The target was a DUF5301 domain-containing protein from Eubacterium, with the sequence: MTLFACGKKANPIILPQSSDVVSVDVIDGENTVNSSDKTWIDEVISGLSDSKQTNRESVQDSPHVNDYIRIEINSQTEKTTVFVYKDKGKFYIEQPYNGIYIIDSDLYKMFWELY

The starting design was a 94-residue minibinder: MKKLFKYRIELIDLGGGKIRTKINLIEMEGLSKEERKKVLKIARELAKMLRKEVEELLRDSENPQIQSFDMDRNDPEFKEVIRKILKFLRKNQN

The predicted pose of the binder on its target:
């Protein structure tokens, strides 16, 4: 009898500690906004940490939707990539080959608001 | 004590009349949480508008290297920032 079980949920989201983050890039195609503001970085990391795991696996280098934002979280020696998108009225983040997570509209709007 | 709100705009030449835009928000000290969100949203919109306008200019002629611009945070109207950048770029086109 096997005791090993494959997870039915995405892996836990992988994020650096906000204190280790130097800056964040918000990338939409060929347009980038960068900020090293500590308050904003803390809000981004906190918001992403509050995401809810789904049962979907990320099996591609980028989301399978037409429109997404790429977030690059820059620590001193590494980058963490997270994609943000809307699909069928719900808001997601995706870490390639790690998981797909549900976020609330407030976090989505932080990156996507177009008013 | 008030802190300067500063940003740097970089226009990166990709060749063939295409550019990449990057807006660096250098200093946002003294801004509230809501003000920071608004600045970031406006910066995204500015980057998109600027790329569109510059690529339209480049379609008419090849443009040499495009450099970064440091902008004064006291200007609350990002459209005027775009005008200043476009005017500068037109002056340096042949």
């Amino acid at each position: 009898m096997t005791l090993f079980a494959c997870g039915k949920k995405a892996n836990p989201i992988i994020l650096p500690q906000s204190s280790d983050v130097v800056s964040v890039d918000v990338i939409d195609g060929e347009n980038t906004v960068n900020s090293s503001d500590k308050t904003w970085i803390d809000e981004v990391i906190s918001g992403l940490s509050d995401s809810k795991q789904t049962n979907r696996e990320s099996v591609q280098d980028s989301p399978h939707v037409n429109d997404y934002i790429r977030i690059e979280i820059n620590s001193q020696t590494e980058k963490t990539t997270v994609f943000v998108y809307k699909d069928k009225g719900k808001f997601y983040i995706e870490q390639p080959y790690n998981g797909i997570y549900i976020i609330d509209s407030d976090l989505y709007k932080m990156f996507w608001e177009l008013y | 004590m008030k802190k300067l709100f500063k940003y740097r705009i970089e226009l990166i030449d990709l060749g063939g009349g295409k550019i990449r835009t990057k807006i660096n928000l250098i200093e946002m000290e003294g801004l509230s949480k809501e003000e920071r969100k608004k600045v970031l949203k406006i910066a995204r919109e500015l980057a998109k508008m600027l790329r569109k306008e510059v690529e339209e200019l480049l379609r008419d002629s090849e443009n040499p290297q495009i450099q970064s611009f440091d902008m004064d945070r006291n200007d609350p109207e990002f459209k005027e920032v775009i005008r200043k950048i476009l005017k500068f770029l037109r002056k340096n086109q042949n």

The site centred on the target's stretch from Glu30 to Ser35, which paired backbone to backbone with the binder's second strand. The binder's first helix lay alongside, touching the target's Val33 and Trp40 and the acidic Asp28, Asp37, Glu43 and Glu113. All structures and effects on binding described here were computed, not measured.

The first candidate carried Thr21Ser and Lys41Arg, and its predicted effect was to reduce binding sharply. The binder's Thr21 had paired with the target's Glu30 and Thr32 and hydrogen-bonded to Asn31, while Lys41 had rested against the target's Glu113. Serine favors strands less than threonine does, which may have mattered, but no reliable complex emerged to show it.

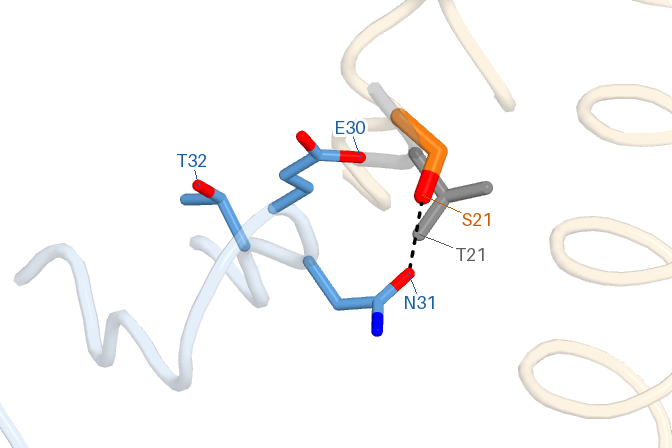
Thr21Ser near the target's Glu30, Asn31 and Thr32, with the old side chain gray, the new one orange and target residues blue. Here and below, any dashes link polar atoms that lie close in one sampled model; the text counts only contacts that most of the models share.

With Ile23Met and Leu25Gln, recognition of the target was expected to deteriorate badly. Both original residues had hydrogen-bonded through their backbones to the target strand, and Leu25 had also covered the target's Val33 and Ser35. The variant could not be placed with confidence, perhaps because flexible side chains, one of them polar, supported the pairing less well.

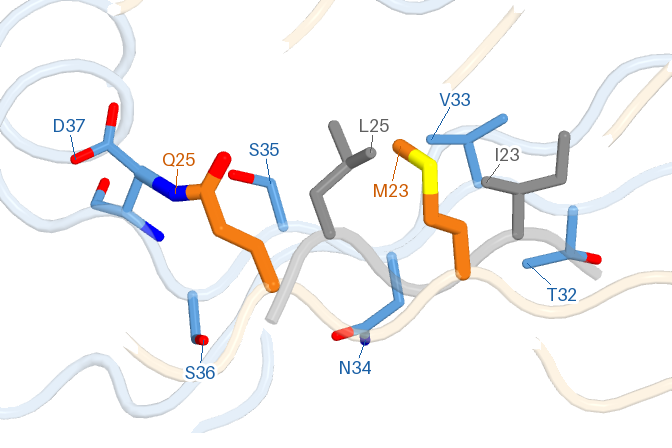
Ile23Met and Leu25Gln along the target's Thr32 to Asp37.

When the binder took on Arg36Met and Lys37Arg, its modelled engagement was preserved. Met36 gave up a salt bridge to the target's Asp37 but lay against that residue and Trp40. Arg37 formed a salt bridge with the target's Glu43, which the lysine had only grazed. Loss and gain may have cancelled, and the starting design was retained.

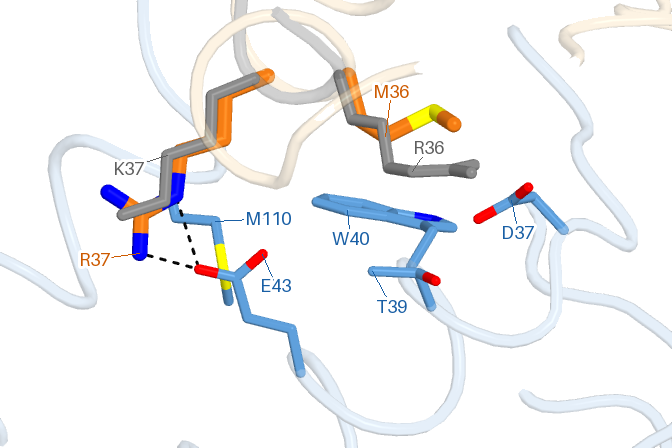
Arg36Met and Lys37Arg with the target's Asp37, Thr39, Trp40 and Glu43.

The binder bearing Leu25Ile, Arg44Met and Lys48Glu was predicted to hold the target better than the starting design. Arg44 had bridged to the target's Asp28 and reached the backbone of Phe111, whereas Met44 settled against Val26, Asp28, Asn31 and Val33. A nonpolar chain plausibly suited those valines, since it is cheaper to bury than a charge. Glu48 hydrogen-bonded to the target's Asn31, and Ile25 traded side-chain packing for a further backbone bond to the target's Ser36. No mutation could be credited alone, and all three entered the best design so far.

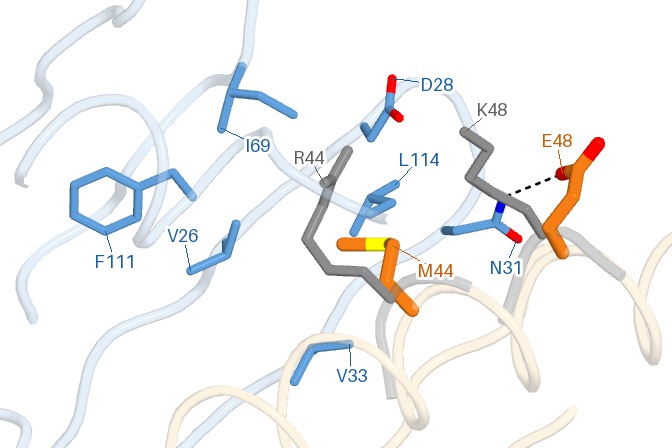
Arg44Met and Lys48Glu among the target's Val26, Asp28, Asn31, Val33 and Phe111.

For Glu29Gln with Met44Ile, the forecast was much weaker binding, with no dependable arrangement of the chains. The binder's Glu29, in a loop, had scarcely met the target's Asp37, so suspicion fell on position 44. Isoleucine, shorter and branched near the backbone, may not have reached where methionine did.

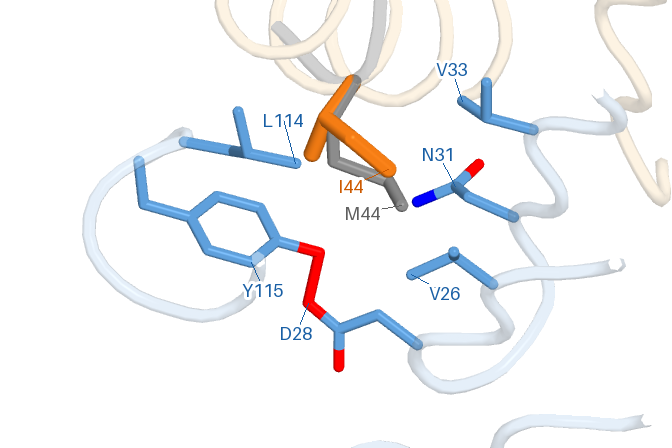
Met44Ile facing the target's Val26, Asp28, Asn31 and Val33.

The computed effect of Lys22Gly and Ala47Met on affinity was strongly detrimental. The binder's Lys22 had bridged to the target's Asp25 and lain across Thr32 and Asn34, and Ala47 had sat against the target's Asn31. The new complex was too uncertain to read, but glycine could have loosened the strand, and methionine could have crowded a close approach.

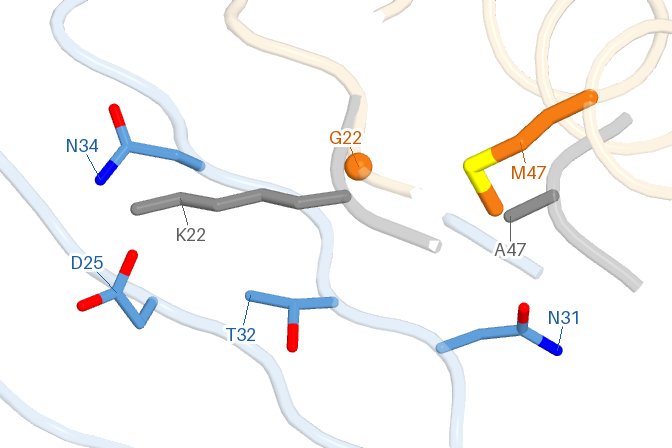
Lys22Gly and Ala47Met beside the target's Asp25, Asn31, Thr32 and Asn34.

What Lys37Arg and Lys41Arg did to predicted binding was improve it. Lys37 had lacked a steady partner, and Lys41 had only brushed the target's Glu113. Arg37 now formed salt bridges with the target's Glu43 and Asp106, and Arg41 with Glu113. Arginine's longer reach and broad charged group probably suited these carboxylates. Both mutations were carried forward, which also made Thr21Ser the likelier cause of the first candidate's loss, although the background had changed.

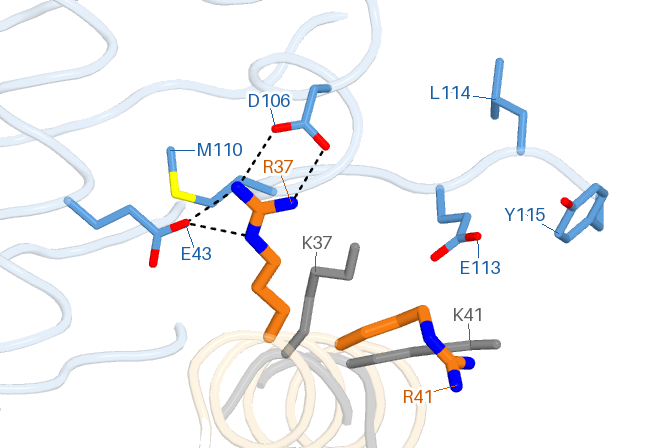
Lys37Arg and Lys41Arg with the target's Glu43, Asp106 and Glu113.

With Arg36Phe and Arg37Tyr, modelled recognition deteriorated steeply, and the binder found no convincing position. The arginines had supplied salt bridges to the target's Asp37, Glu43 and Asp106. Aromatic rings could not replace those charges, and their bulk may have added to the cost.

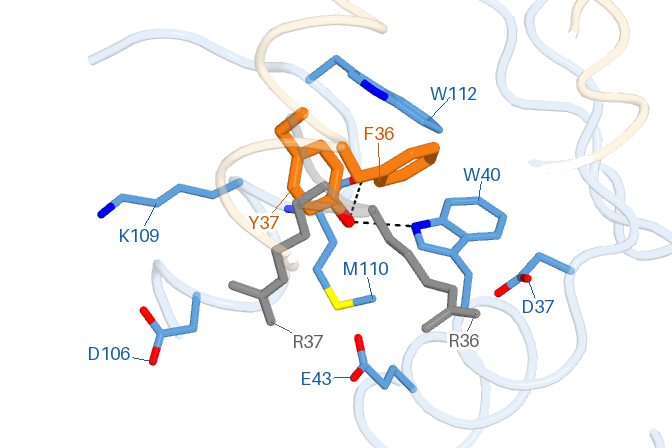
Arg36Phe and Arg37Tyr near the target's Asp37, Trp40, Glu43 and Asp106.

Once the binder took on Met28His and Ala47Val, its engagement was expected to be severely impaired. Met28 had leaned on the target's Asp37, and Ala47 on its Asn31. This second enlargement of residue 47 again suggested limited room, but with a companion mutation and no trustworthy structure, the cause remained open.

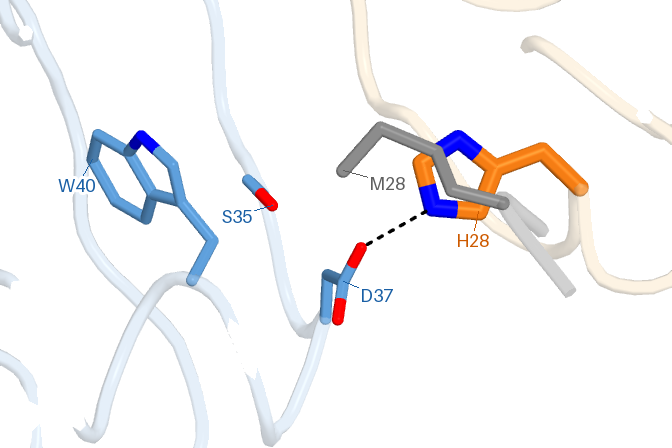
Met28His beside the target's Ser35, Asp37 and Trp40.

The binder bearing Met28Ala and Arg36His was predicted to bind far worse than the best design so far, and its placement was unresolved. Both original side chains had contacted the target's Asp37. Methionine at position 36 had been tolerated alongside Lys37Arg, so shortening both chains may have mattered more than losing the charge.

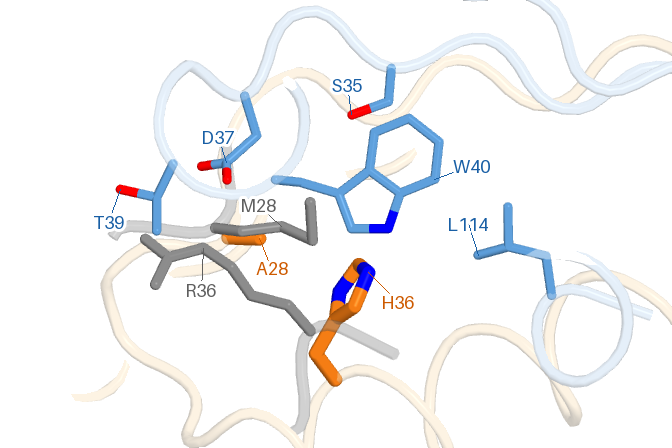
Met28Ala and Arg36His around the target's Ser35, Asp37, Thr39 and Trp40.

For Ile25Thr, Arg36Asn and Ala43Val, the prediction was a large loss of binding. Ile25 had paired with the target's Asn34, Arg36 had bridged to its Asp37, and Ala43 had touched its Val33. Added polarity in the strand, lost reach and added bulk were all possible causes, and no credible complex was available to separate them.

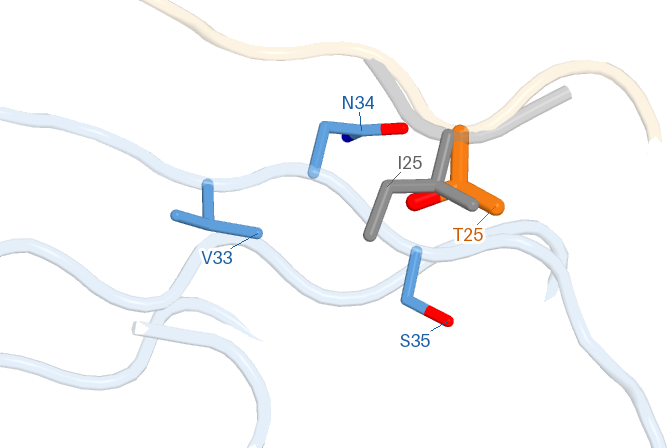
Ile25Thr opposite the target's Val33, Asn34 and Ser35.

The expected effect of Ile25Val and Leu40Met on affinity was beneficial. Val25 kept the backbone bond to the target's Asn34. Leu40 had packed only against the target's Trp40, while Met40 also reached Val33 and Ser35, perhaps because an unbranched chain could follow that surface more closely. The binder's Lys22 and Lys33 lost salt bridges to the target's Asp25 and Glu43, which therefore seemed dispensable. Both mutations joined the best design so far.

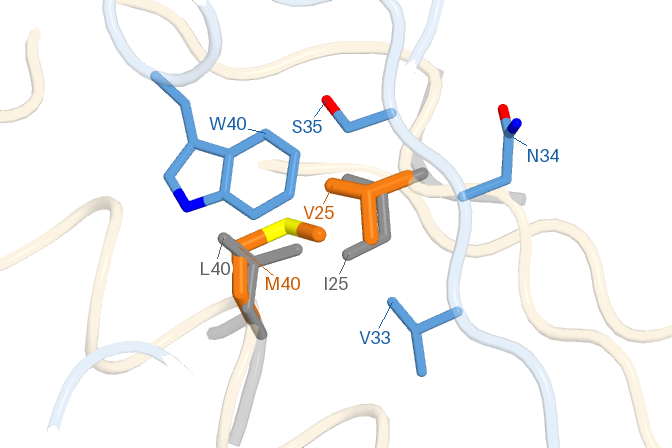
Ile25Val and Leu40Met against the target's Val33, Asn34, Ser35 and Trp40.

What Thr21Val, Lys33Glu and Met40Lys did to computed binding was reduce it greatly. Val21 preserved the strand pairing, but Glu33 put a negative charge near the target's Glu43, where lysine had rested. Lys40 gained a salt bridge to the target's Asp37 but left Val33 and brought a charge beside Trp40. Repulsion and poorer nonpolar packing probably outweighed the new bridge.

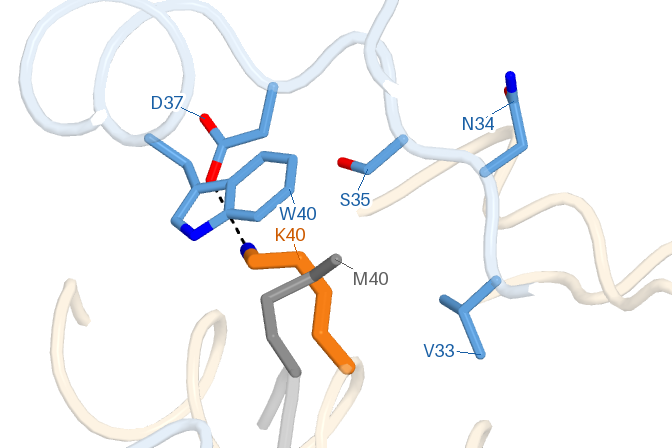
Met40Lys among the target's Val33, Ser35, Asp37 and Trp40.

With Asn24Asp and Glu45Met, recognition was predicted to continue essentially unaltered. The binder's residue 24 hardly met the target's Asn34 in either form. Met45 removed a like-charge approach to the target's Glu113 and touched Leu114, but the binder's Met40 slipped off the target's Val33, possibly offsetting any gain. Neither mutation was kept.

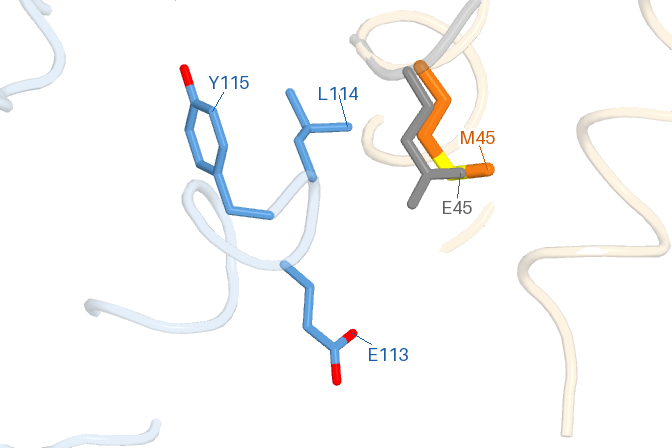
Glu45Met near the target's Glu113, Leu114 and Tyr115.

When the binder took on Val25Leu and Met44Arg, both returns to starting residues, its modelled engagement was heavily impaired. Leu25 touched the target's Val33 again. Arg44 recovered its bonds to the target's Asp28 and the Phe111 backbone, but lacked methionine's contacts with Val26 and Asn31. This supported a preference for nonpolar packing at position 44, although the leucine may also have contributed.

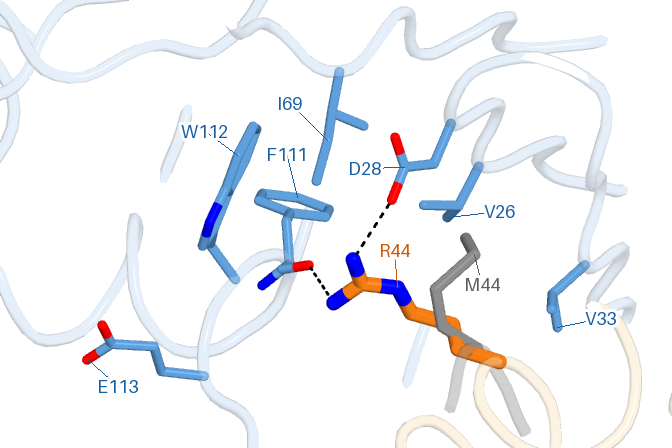
Met44Arg with the target's Val26, Asp28, Val33 and Phe111.

The binder bearing Ile23Val and Ala47Gly was expected to bind about as well as the best design so far, and was not adopted. Val23 kept the backbone bonds to the target's Thr32 and Asn34. Gly47 had little contact with the target's Asn31, which exchanged its hydrogen bond to the binder's Glu48 for bonds to Thr21 and Met44. Slightly smaller residues thus seemed acceptable at both positions.

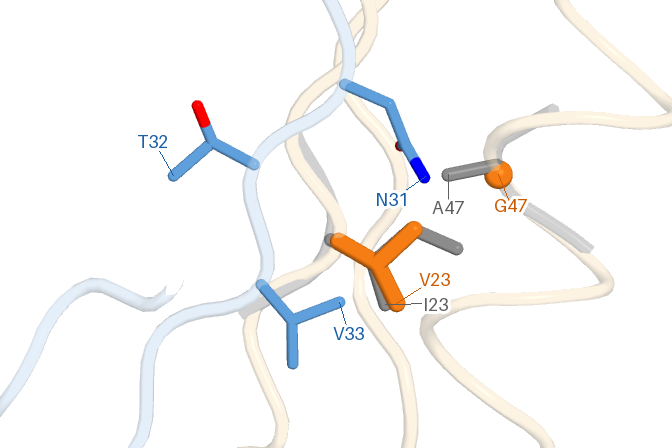
Ile23Val and Ala47Gly beside the target's Asn31, Thr32 and Val33.

For Met40Phe with Ala43Leu, the forecast was weaker binding. Phe40 kept the target's Val33 and Trp40 and exchanged Ser35 for Val26, while Leu43 touched Val33 as alanine had. The binder's Met44 lost contact with the target's Asp28, suggesting that the extra bulk disturbed the neighboring fit.

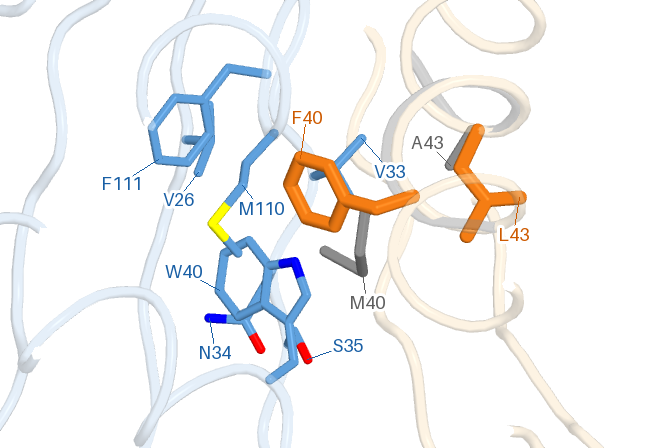
Met40Phe and Ala43Leu near the target's Val26, Val33, Ser35 and Trp40.

The best design overall was the candidate that added Ile25Val and Leu40Met. It differed from the start by Leu25Val, Lys37Arg, Leu40Met, Lys41Arg, Arg44Met and Lys48Glu, and was predicted to bind far better, with a confidently modelled interface.

Its sequence was: MKKLFKYRIELIDLGGGKIRTKINVIEMEGLSKEERRKVMRIAMELAEMLRKEVEELLRDSENPQIQSFDMDRNDPEFKEVIRKILKFLRKNQN

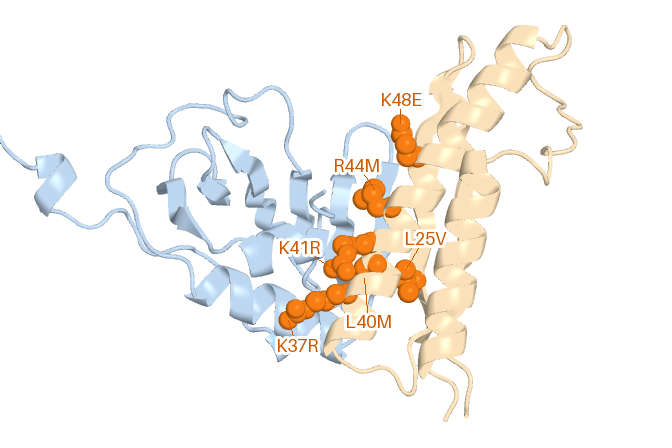
The whole final complex, with the target pale blue, the binder pale orange and the side chains that differ from the start as orange spheres.

The predictions favored a binder that paired with the target's Glu30, Thr32 and Asn34 through positions 21, 23 and 25, using strand-forming, beta-branched residues such as threonine, isoleucine and valine. On the helix, they favored flexible, nonpolar methionines at 40 and 44, covering the target's Val26, Val33 and Trp40, with small residues at 43 and 47. Around that core, arginines at binder positions 36, 37 and 41 suited the acidic surface formed by the target's Asp37, Glu43 and Glu113, while the binder's Met28 lay on Asp37 and its Glu48 hydrogen-bonded to Asn31. Because mutations always came in groups, each preference remained an inference. The predictions argued against weakening the strand, placing a charge at 40 or 44, enlarging 43 or 47, putting short or aromatic side chains at 36, and setting an acid opposite the target's Glu43.